The target is a Pseudomonas protein containing an OmpR/PhoB-type domain. Its site combines a beta strand near the C-terminus with a neighboring helix end and loop.

Target sequence: MNSAIDHSPSESFMFDRWRLQSDGTLMHAGRVVHVPPKELCVLRLLLGSAGLVVSKDQLLGAVWPGTDAAEESLTRCIYVLRKLLKEDRDFITTVYGQGYRFDCAVVGPAVRTELSNSI

Starting 93-residue minibinder: GPPPKILIKTETVTIPPDMTLYVPMKFDTKNGEVPVRTKVTREDKDKDGKVKYKVTYKVQNPNGVKVKVELVKSRLDKDGNSVVTLKVTVTEQ

Predicted starting complex, target first:
Amino acid sequence: MNSAIDHSPSESFMFDRWRLQSDGTLMHAGRVVHVPPKELCVLRLLLGSAGLVVSKDQLLGAVWPGTDAAEESLTRCIYVLRKLLKEDRDFITTVYGQGYRFDCAVVGPAVRTELSNSI
Amino acid sequence: GPPPKILIKTETVTIPPDMTLYVPMKFDTKNGEVPVRTKVTREDKDKDGKVKYKVTYKVQNPNGVKVKVELVKSRLDKDGNSVVTLKVTVTEQ
Repeated sequence: MNSAIDHSPSESFMFDRWRLQSDGTLMHAGRVVHVPPKELCVLRLLLGSAGLVVSKDQLLGAVWPGTDAAEESLTRCIYVLRKLLKEDRDFITTVYGQGYRFDCAVVGPAVRTELSNSI
Repeated sequence: GPPPKILIKTETVTIPPDMTLYVPMKFDTKNGEVPVRTKVTREDKDKDGKVKYKVTYKVQNPNGVKVKVELVKSRLDKDGNSVVTLKVTVTEQ
């Protein structure tokens, strides 16, 4: 079940004028922006590996563990995230044949857990 | 042979105290896109009271290029945040 999780809050991130708080609250210019659960999981993983490509398989395995989730589910999450993060710039880049990359400077803790970026 | 093509990008970014900044850049080279992510961490001040920085970077798909990353300028703003300028040079081999 939740064997590896110790109930510690997730790390917080800041990028551009956005802040993702450790409790999962997304803020923009002091206002809360609602992020549905699966989209939030995808966003955290992309922010945790900002600047590096995260493969579709890594995202599917981490967000839909133990399921045979279709890539369509991930594509839908990315579409929703792009709509939520509108600010006349594209934070999330599709790297065709590979996965996705978060293309913005990110401020976070000095030590982060990153997903594997081997290609 | 032809001279090497040199691609340069700079970025000025702000780092709050006790935080790490991750700065992605991407370069369109003859052998495809080369992502370069620079990591900047503030360290303890030196003897003269100046903030020191640890600068590291990671490169994806680096075939046919040489990458150089420099912190070329830094200052503290009035709120104690670091304002740093990074220069990343990608040279096609």

All structures and binding effects here were computed rather than measured, so they may not hold in reality.

At the start, binder strand 2 paired with the target strand, T20 and Y22 making backbone hydrogen bonds to target G108 and V106. Binder P24 sat against target G51 and D103 to A105, while binder R37, K58 and Q60 gathered around target L52. Each round was built on, and compared with, the best design so far, called the baseline.

Round 1 tried M19E/Y22V, and predicted affinity was lower. These strand 2 residues had rested on target V107 and G108 (M19) and R112 (Y22). The variant could not be placed reliably, so lost packing is only a possible explanation.

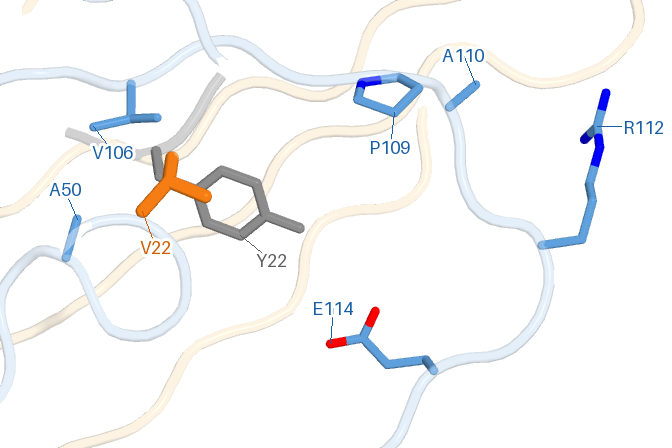
Y22V near target V106 and R112, with the old side chain gray, the new one orange and target residues blue. Dashes in these pictures mark polar contacts in a single prediction; the text follows the consensus of the predictions, so the two can differ.

In round 2, L21V/R37Q gave a large predicted gain and became the baseline. On strand 2, valine nestled against target V107, which leucine had only grazed. On strand 3, glutamine kept contact with target L52 and hydrogen-bonded to the A50 backbone, shedding arginine's salt bridge to target E114 but also its proximity to positively charged R112. Either replacement could have driven the gain.

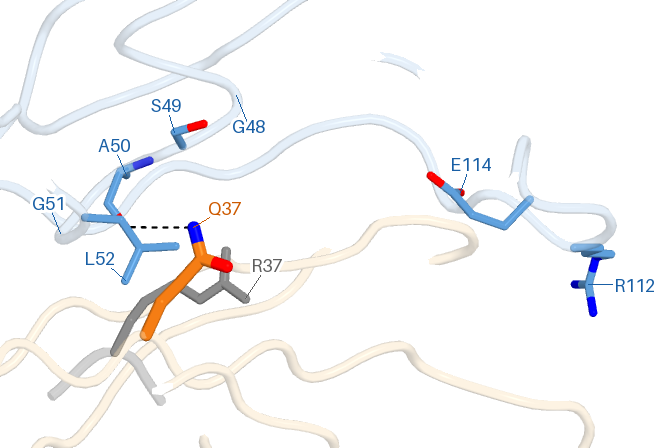
R37Q beside target A50, L52, R112 and E114.

V13A/K26R, in round 3, scored above the baseline and was carried forward. Lysine on strand 2 had hardly reached target R101, whereas arginine lay against it and formed a salt bridge with target D103, plausibly outweighing the repulsion between like charges. Position 13 on strand 1 made little contact before or after, so R26 was the likelier contributor.

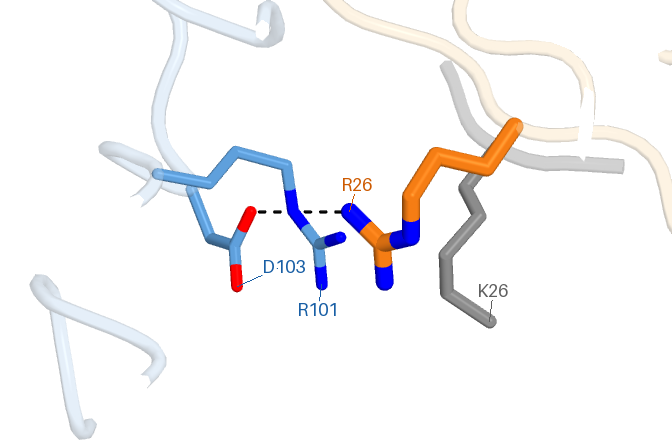
K26R with target R101 and D103.

Round 4 brought Q37I/Q60M and a large predicted loss. The glutamines, on strands 3 and 4, had hydrogen-bonded to the target backbone at A50 and V53, which these nonpolar side chains could not reproduce. Isoleucine touched target G51 and L115 instead, methionine found no lasting partner, and binder K58 also came off target L52.

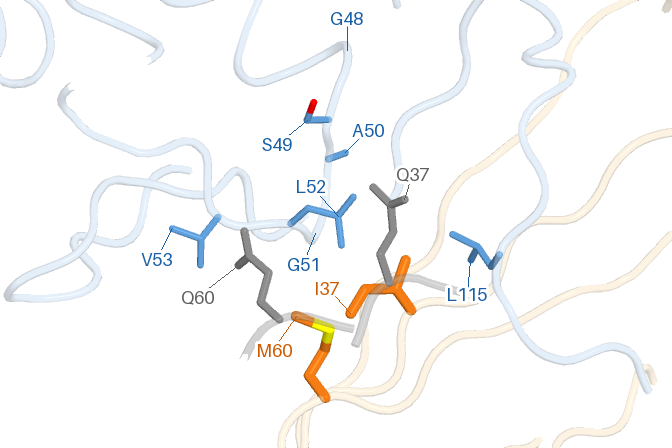
Q37I/Q60M around target A50, L52 and V53.

With M19I/P24L in round 5, predicted affinity was far lower. M19 had covered target V107 to P109, and P24 had fitted against target G51, C104 and A105. No dependable binding mode emerged, though leucine may have been too bulky for the space the compact proline occupied.

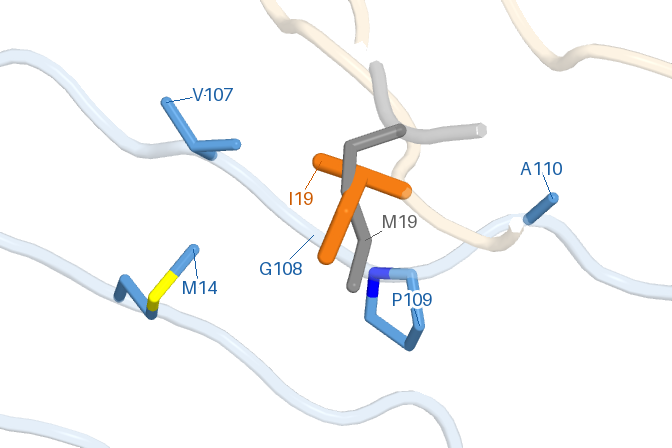
M19I near target V107, G108 and P109.

Round 6 tested M19I/Y22L, which underperformed in silico. Isoleucine kept target V107 but exchanged G108 and P109 for L115. Leucine preserved the backbone pairing with target V106 and added packing there and against G48 and A50, so the contacts did not readily explain the loss.

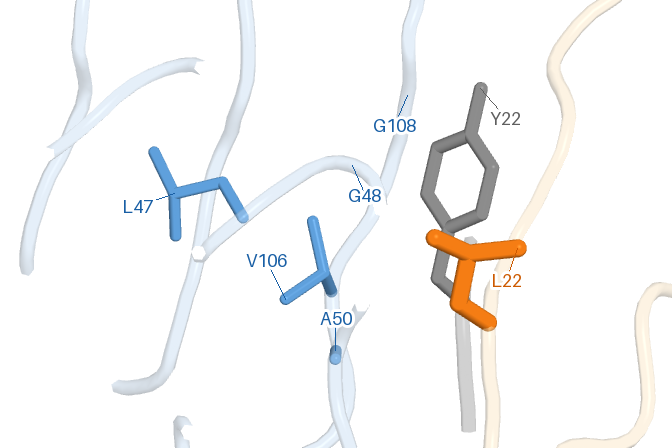
Y22L among target G48, A50 and V106.

Round 7, V21A/D44E, left predicted affinity about level and was not kept. Alanine largely lost valine's contact with target V107, while position 44 on strand 3 stayed out of the interface. Binder Y22 gained packing against target V106 and a hydrogen bond to the P109 backbone, perhaps compensating.

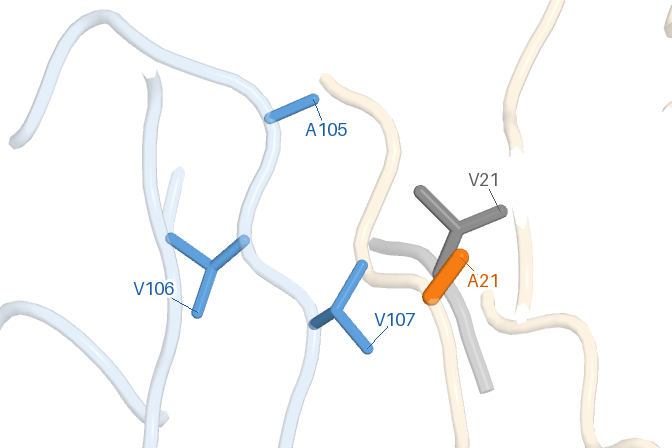
V21A opposite target A105, V106 and V107.

In round 8, M19I/V21G scored far below the baseline. Both original residues had leaned on target V107, and the variant had no trustworthy placement. Since M19I had still allowed one in round 6, suspicion fell on glycine, whose flexibility can destabilize a strand.

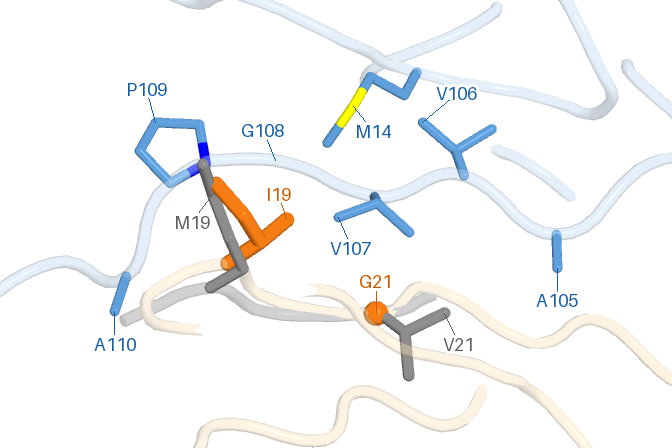
M19I/V21G laid onto the earlier design's pose, along target A105 to A110.

Round 9 combined P24M/Q37Y, for a large predicted loss. The modelled complex was too uncertain to interpret. Larger side chains may have crowded the proline's spot by target G51 and C104, or displaced the glutamine's hydrogen bond to target A50.

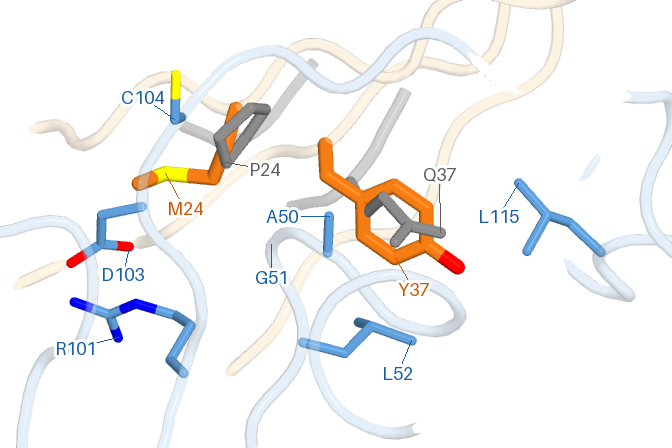
P24M/Q37Y near target A50, G51, L52 and C104.

P24E/K58A followed in round 10 and was expected to reduce affinity sharply. Again the binder could not be positioned with confidence. Glutamate would have brought negative charge near target D103, and alanine on strand 4 would have lacked the long chain that lysine laid against target L52.

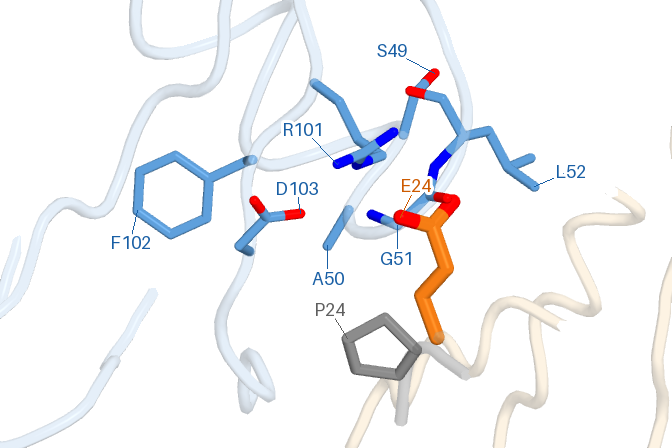
P24E laid onto the earlier design's pose, near target G51, R101 and D103.

Round 11 introduced Y22H/Q37L, which underperformed heavily in silico. Histidine kept the backbone bond to target V106 and reached F13 and G48; leucine touched target S49 and L52 but lost the A50 hydrogen bond. The whole binder shifted, pulling its P16 and M19 off target V107 and its P24 off target G51. The new local packing apparently did not repay those losses.

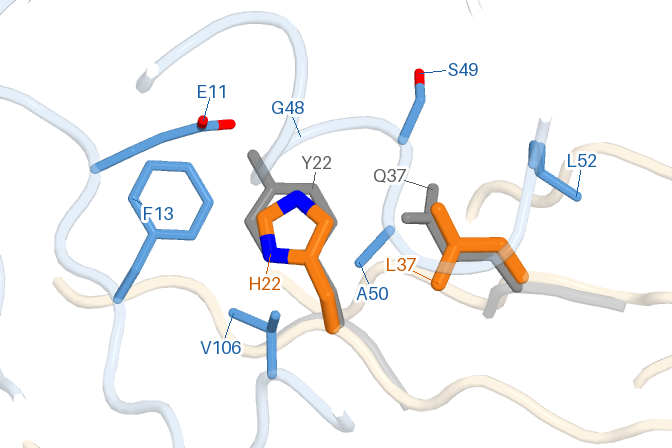
Y22H/Q37L with the old binder laid onto the new pose, near target F13, S49, L52 and V106.

For M19S/T20S in round 12, predicted affinity was higher, making this the new baseline. S19 gave up most of methionine's packing along target V107 to P109. S20 retained the strand pairing with target G108 and added a hydrogen bond to the P109 backbone. Small polar side chains seemed to suit this end of strand 2, although the two effects were not separated.

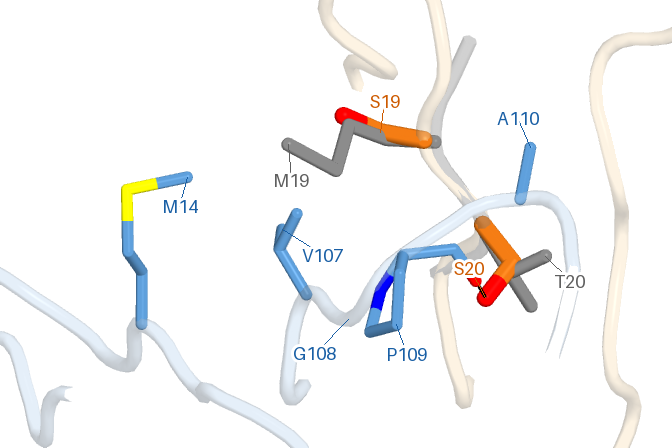
M19S/T20S along target V107, G108, P109 and A110.

Round 13 applied R26K/Q37R, restoring two starting residues, and scored far below the baseline. Lysine lost the salt bridge to target D103 and only brushed R101. Arginine lay against target G51 and L52 without bonding to A50. That supported the value of R26 and Q37 as a pair, without showing which mattered more.

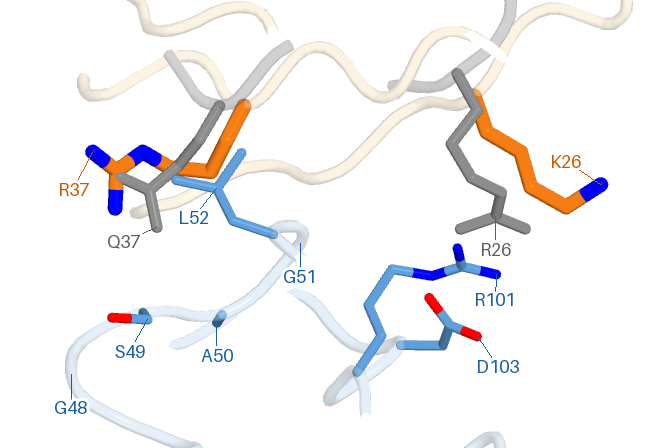
R26K/Q37R with target A50, L52, R101 and D103.

In round 14, Y22W/Q37M produced a large predicted loss. Tryptophan held the backbone bond to target V106 but lost tyrosine's packing there. Methionine still touched target L52, yet lacked the amide to bond with A50, suggesting that a similar length alone could not substitute for glutamine.

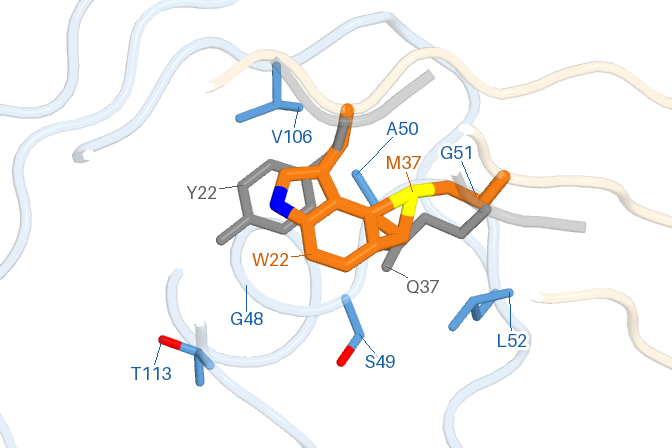
Y22W/Q37M beside target A50, L52 and V106.

V21W/Y22F, in round 15, was expected to reduce affinity greatly. Despite its size, tryptophan only skimmed target A105 to V107, and binder P16 also lost target V107. Phenylalanine reproduced tyrosine's contacts with target V106, so excess bulk at 21 was the likelier cause, though the missing hydroxyl could have contributed.

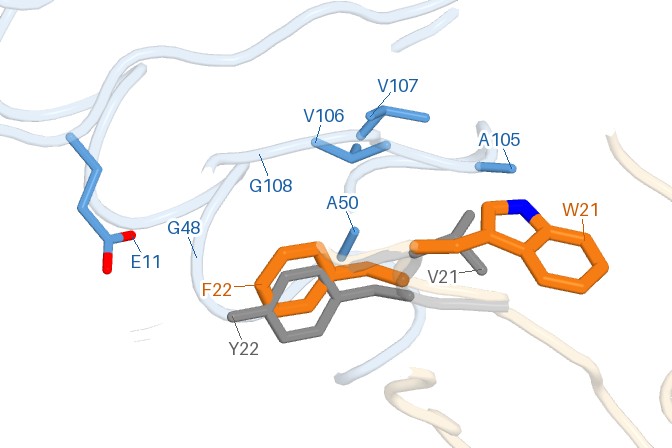
V21W/Y22F against target A105, V106 and V107.

Round 16 tried S20M/Q37E, and predicted affinity was lower. Methionine kept the strand pairing but traded the hydrogen bond to target P109 for packing against G108 and A110. Glutamate retained both the target A50 hydrogen bond and the L52 contact. Either the missing serine bond or the added charge could have been responsible.

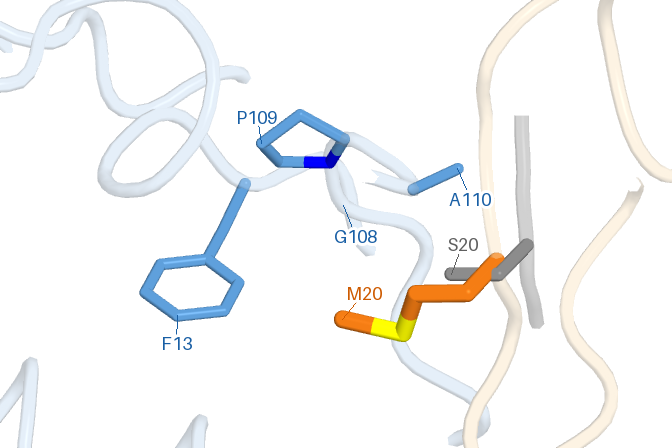
S20M near target G108, P109 and A110.

In round 17, D18V/E33N scored about the same as the baseline, which stayed in place. Loop position 18 bonded to target A110 through its backbone, so valine could do the same. Asparagine on strand 3 dropped the salt bridge to target R101, suggesting that this pairing contributed little.

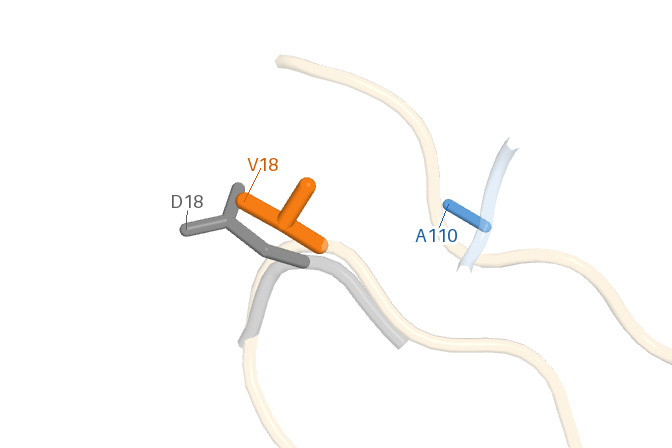
D18V beside target A110.

Round 18 tested E33L/P35E, with a large predicted loss. The salt bridge to target R101 moved from binder position 33 to 35, where proline had only grazed target G51 and L52, and binder Y22 gained a hydrogen bond to target R112. These contacts did not account for the drop; the proline may have helped shape strand 3.

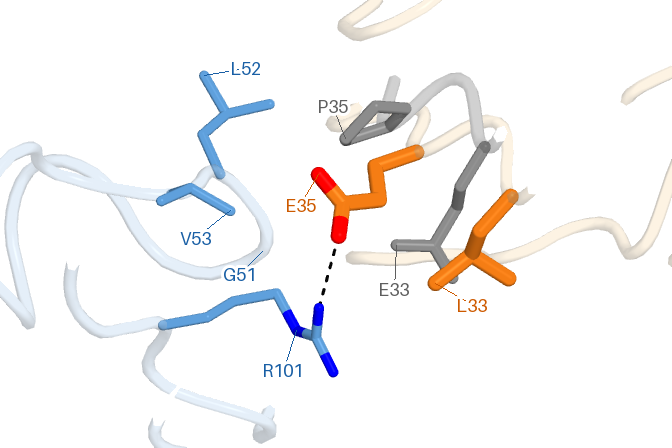
E33L/P35E near target G51, L52 and R101.

The best design overall came from round 12. It carried V13A/M19S/T20S/L21V/K26R/R37Q, had a confidently modelled interface, and was far higher in predicted affinity than the start.

Final sequence: GPPPKILIKTETATIPPDSSVYVPMRFDTKNGEVPVQTKVTREDKDKDGKVKYKVTYKVQNPNGVKVKVELVKSRLDKDGNSVVTLKVTVTEQ

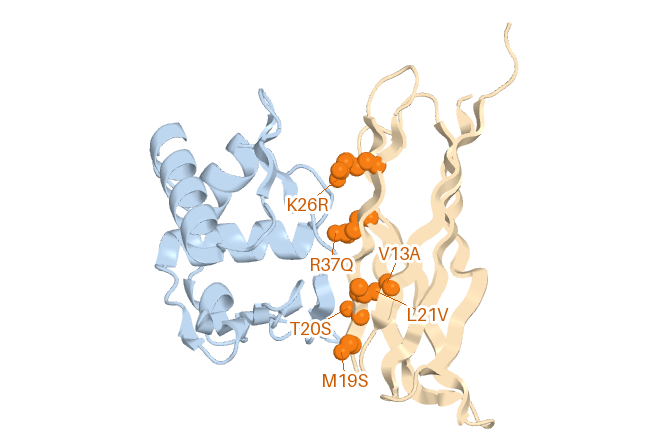
The final complex, with the target pale blue, the binder pale orange and side chains that differ from the start as orange spheres.

For this target, the predictions favored a binder that paired its backbone at positions 18, 20 and 22 with target A110, G108 and V106. Along that stretch they preferred serines at 19 and 20, a compact hydrophobic residue at 21 joining P16 against target V107, tyrosine at 22 and proline at 24. Arginine at 26 suited target R101 and D103, whereas the salt bridge from binder E33 looked dispensable. At the target's A50 to V53 loop, they favored glutamines at binder positions 37 and 60, which bonded to the backbone while joining binder K58 around target L52.

The predictions argued against glycine or tryptophan at 21, replacing Y22, P24 or P35, and putting hydrophobic residues or arginine at 37. Because replacements always came in pairs, those cautions were best supported where losses recurred, at binder positions 22, 24 and 37.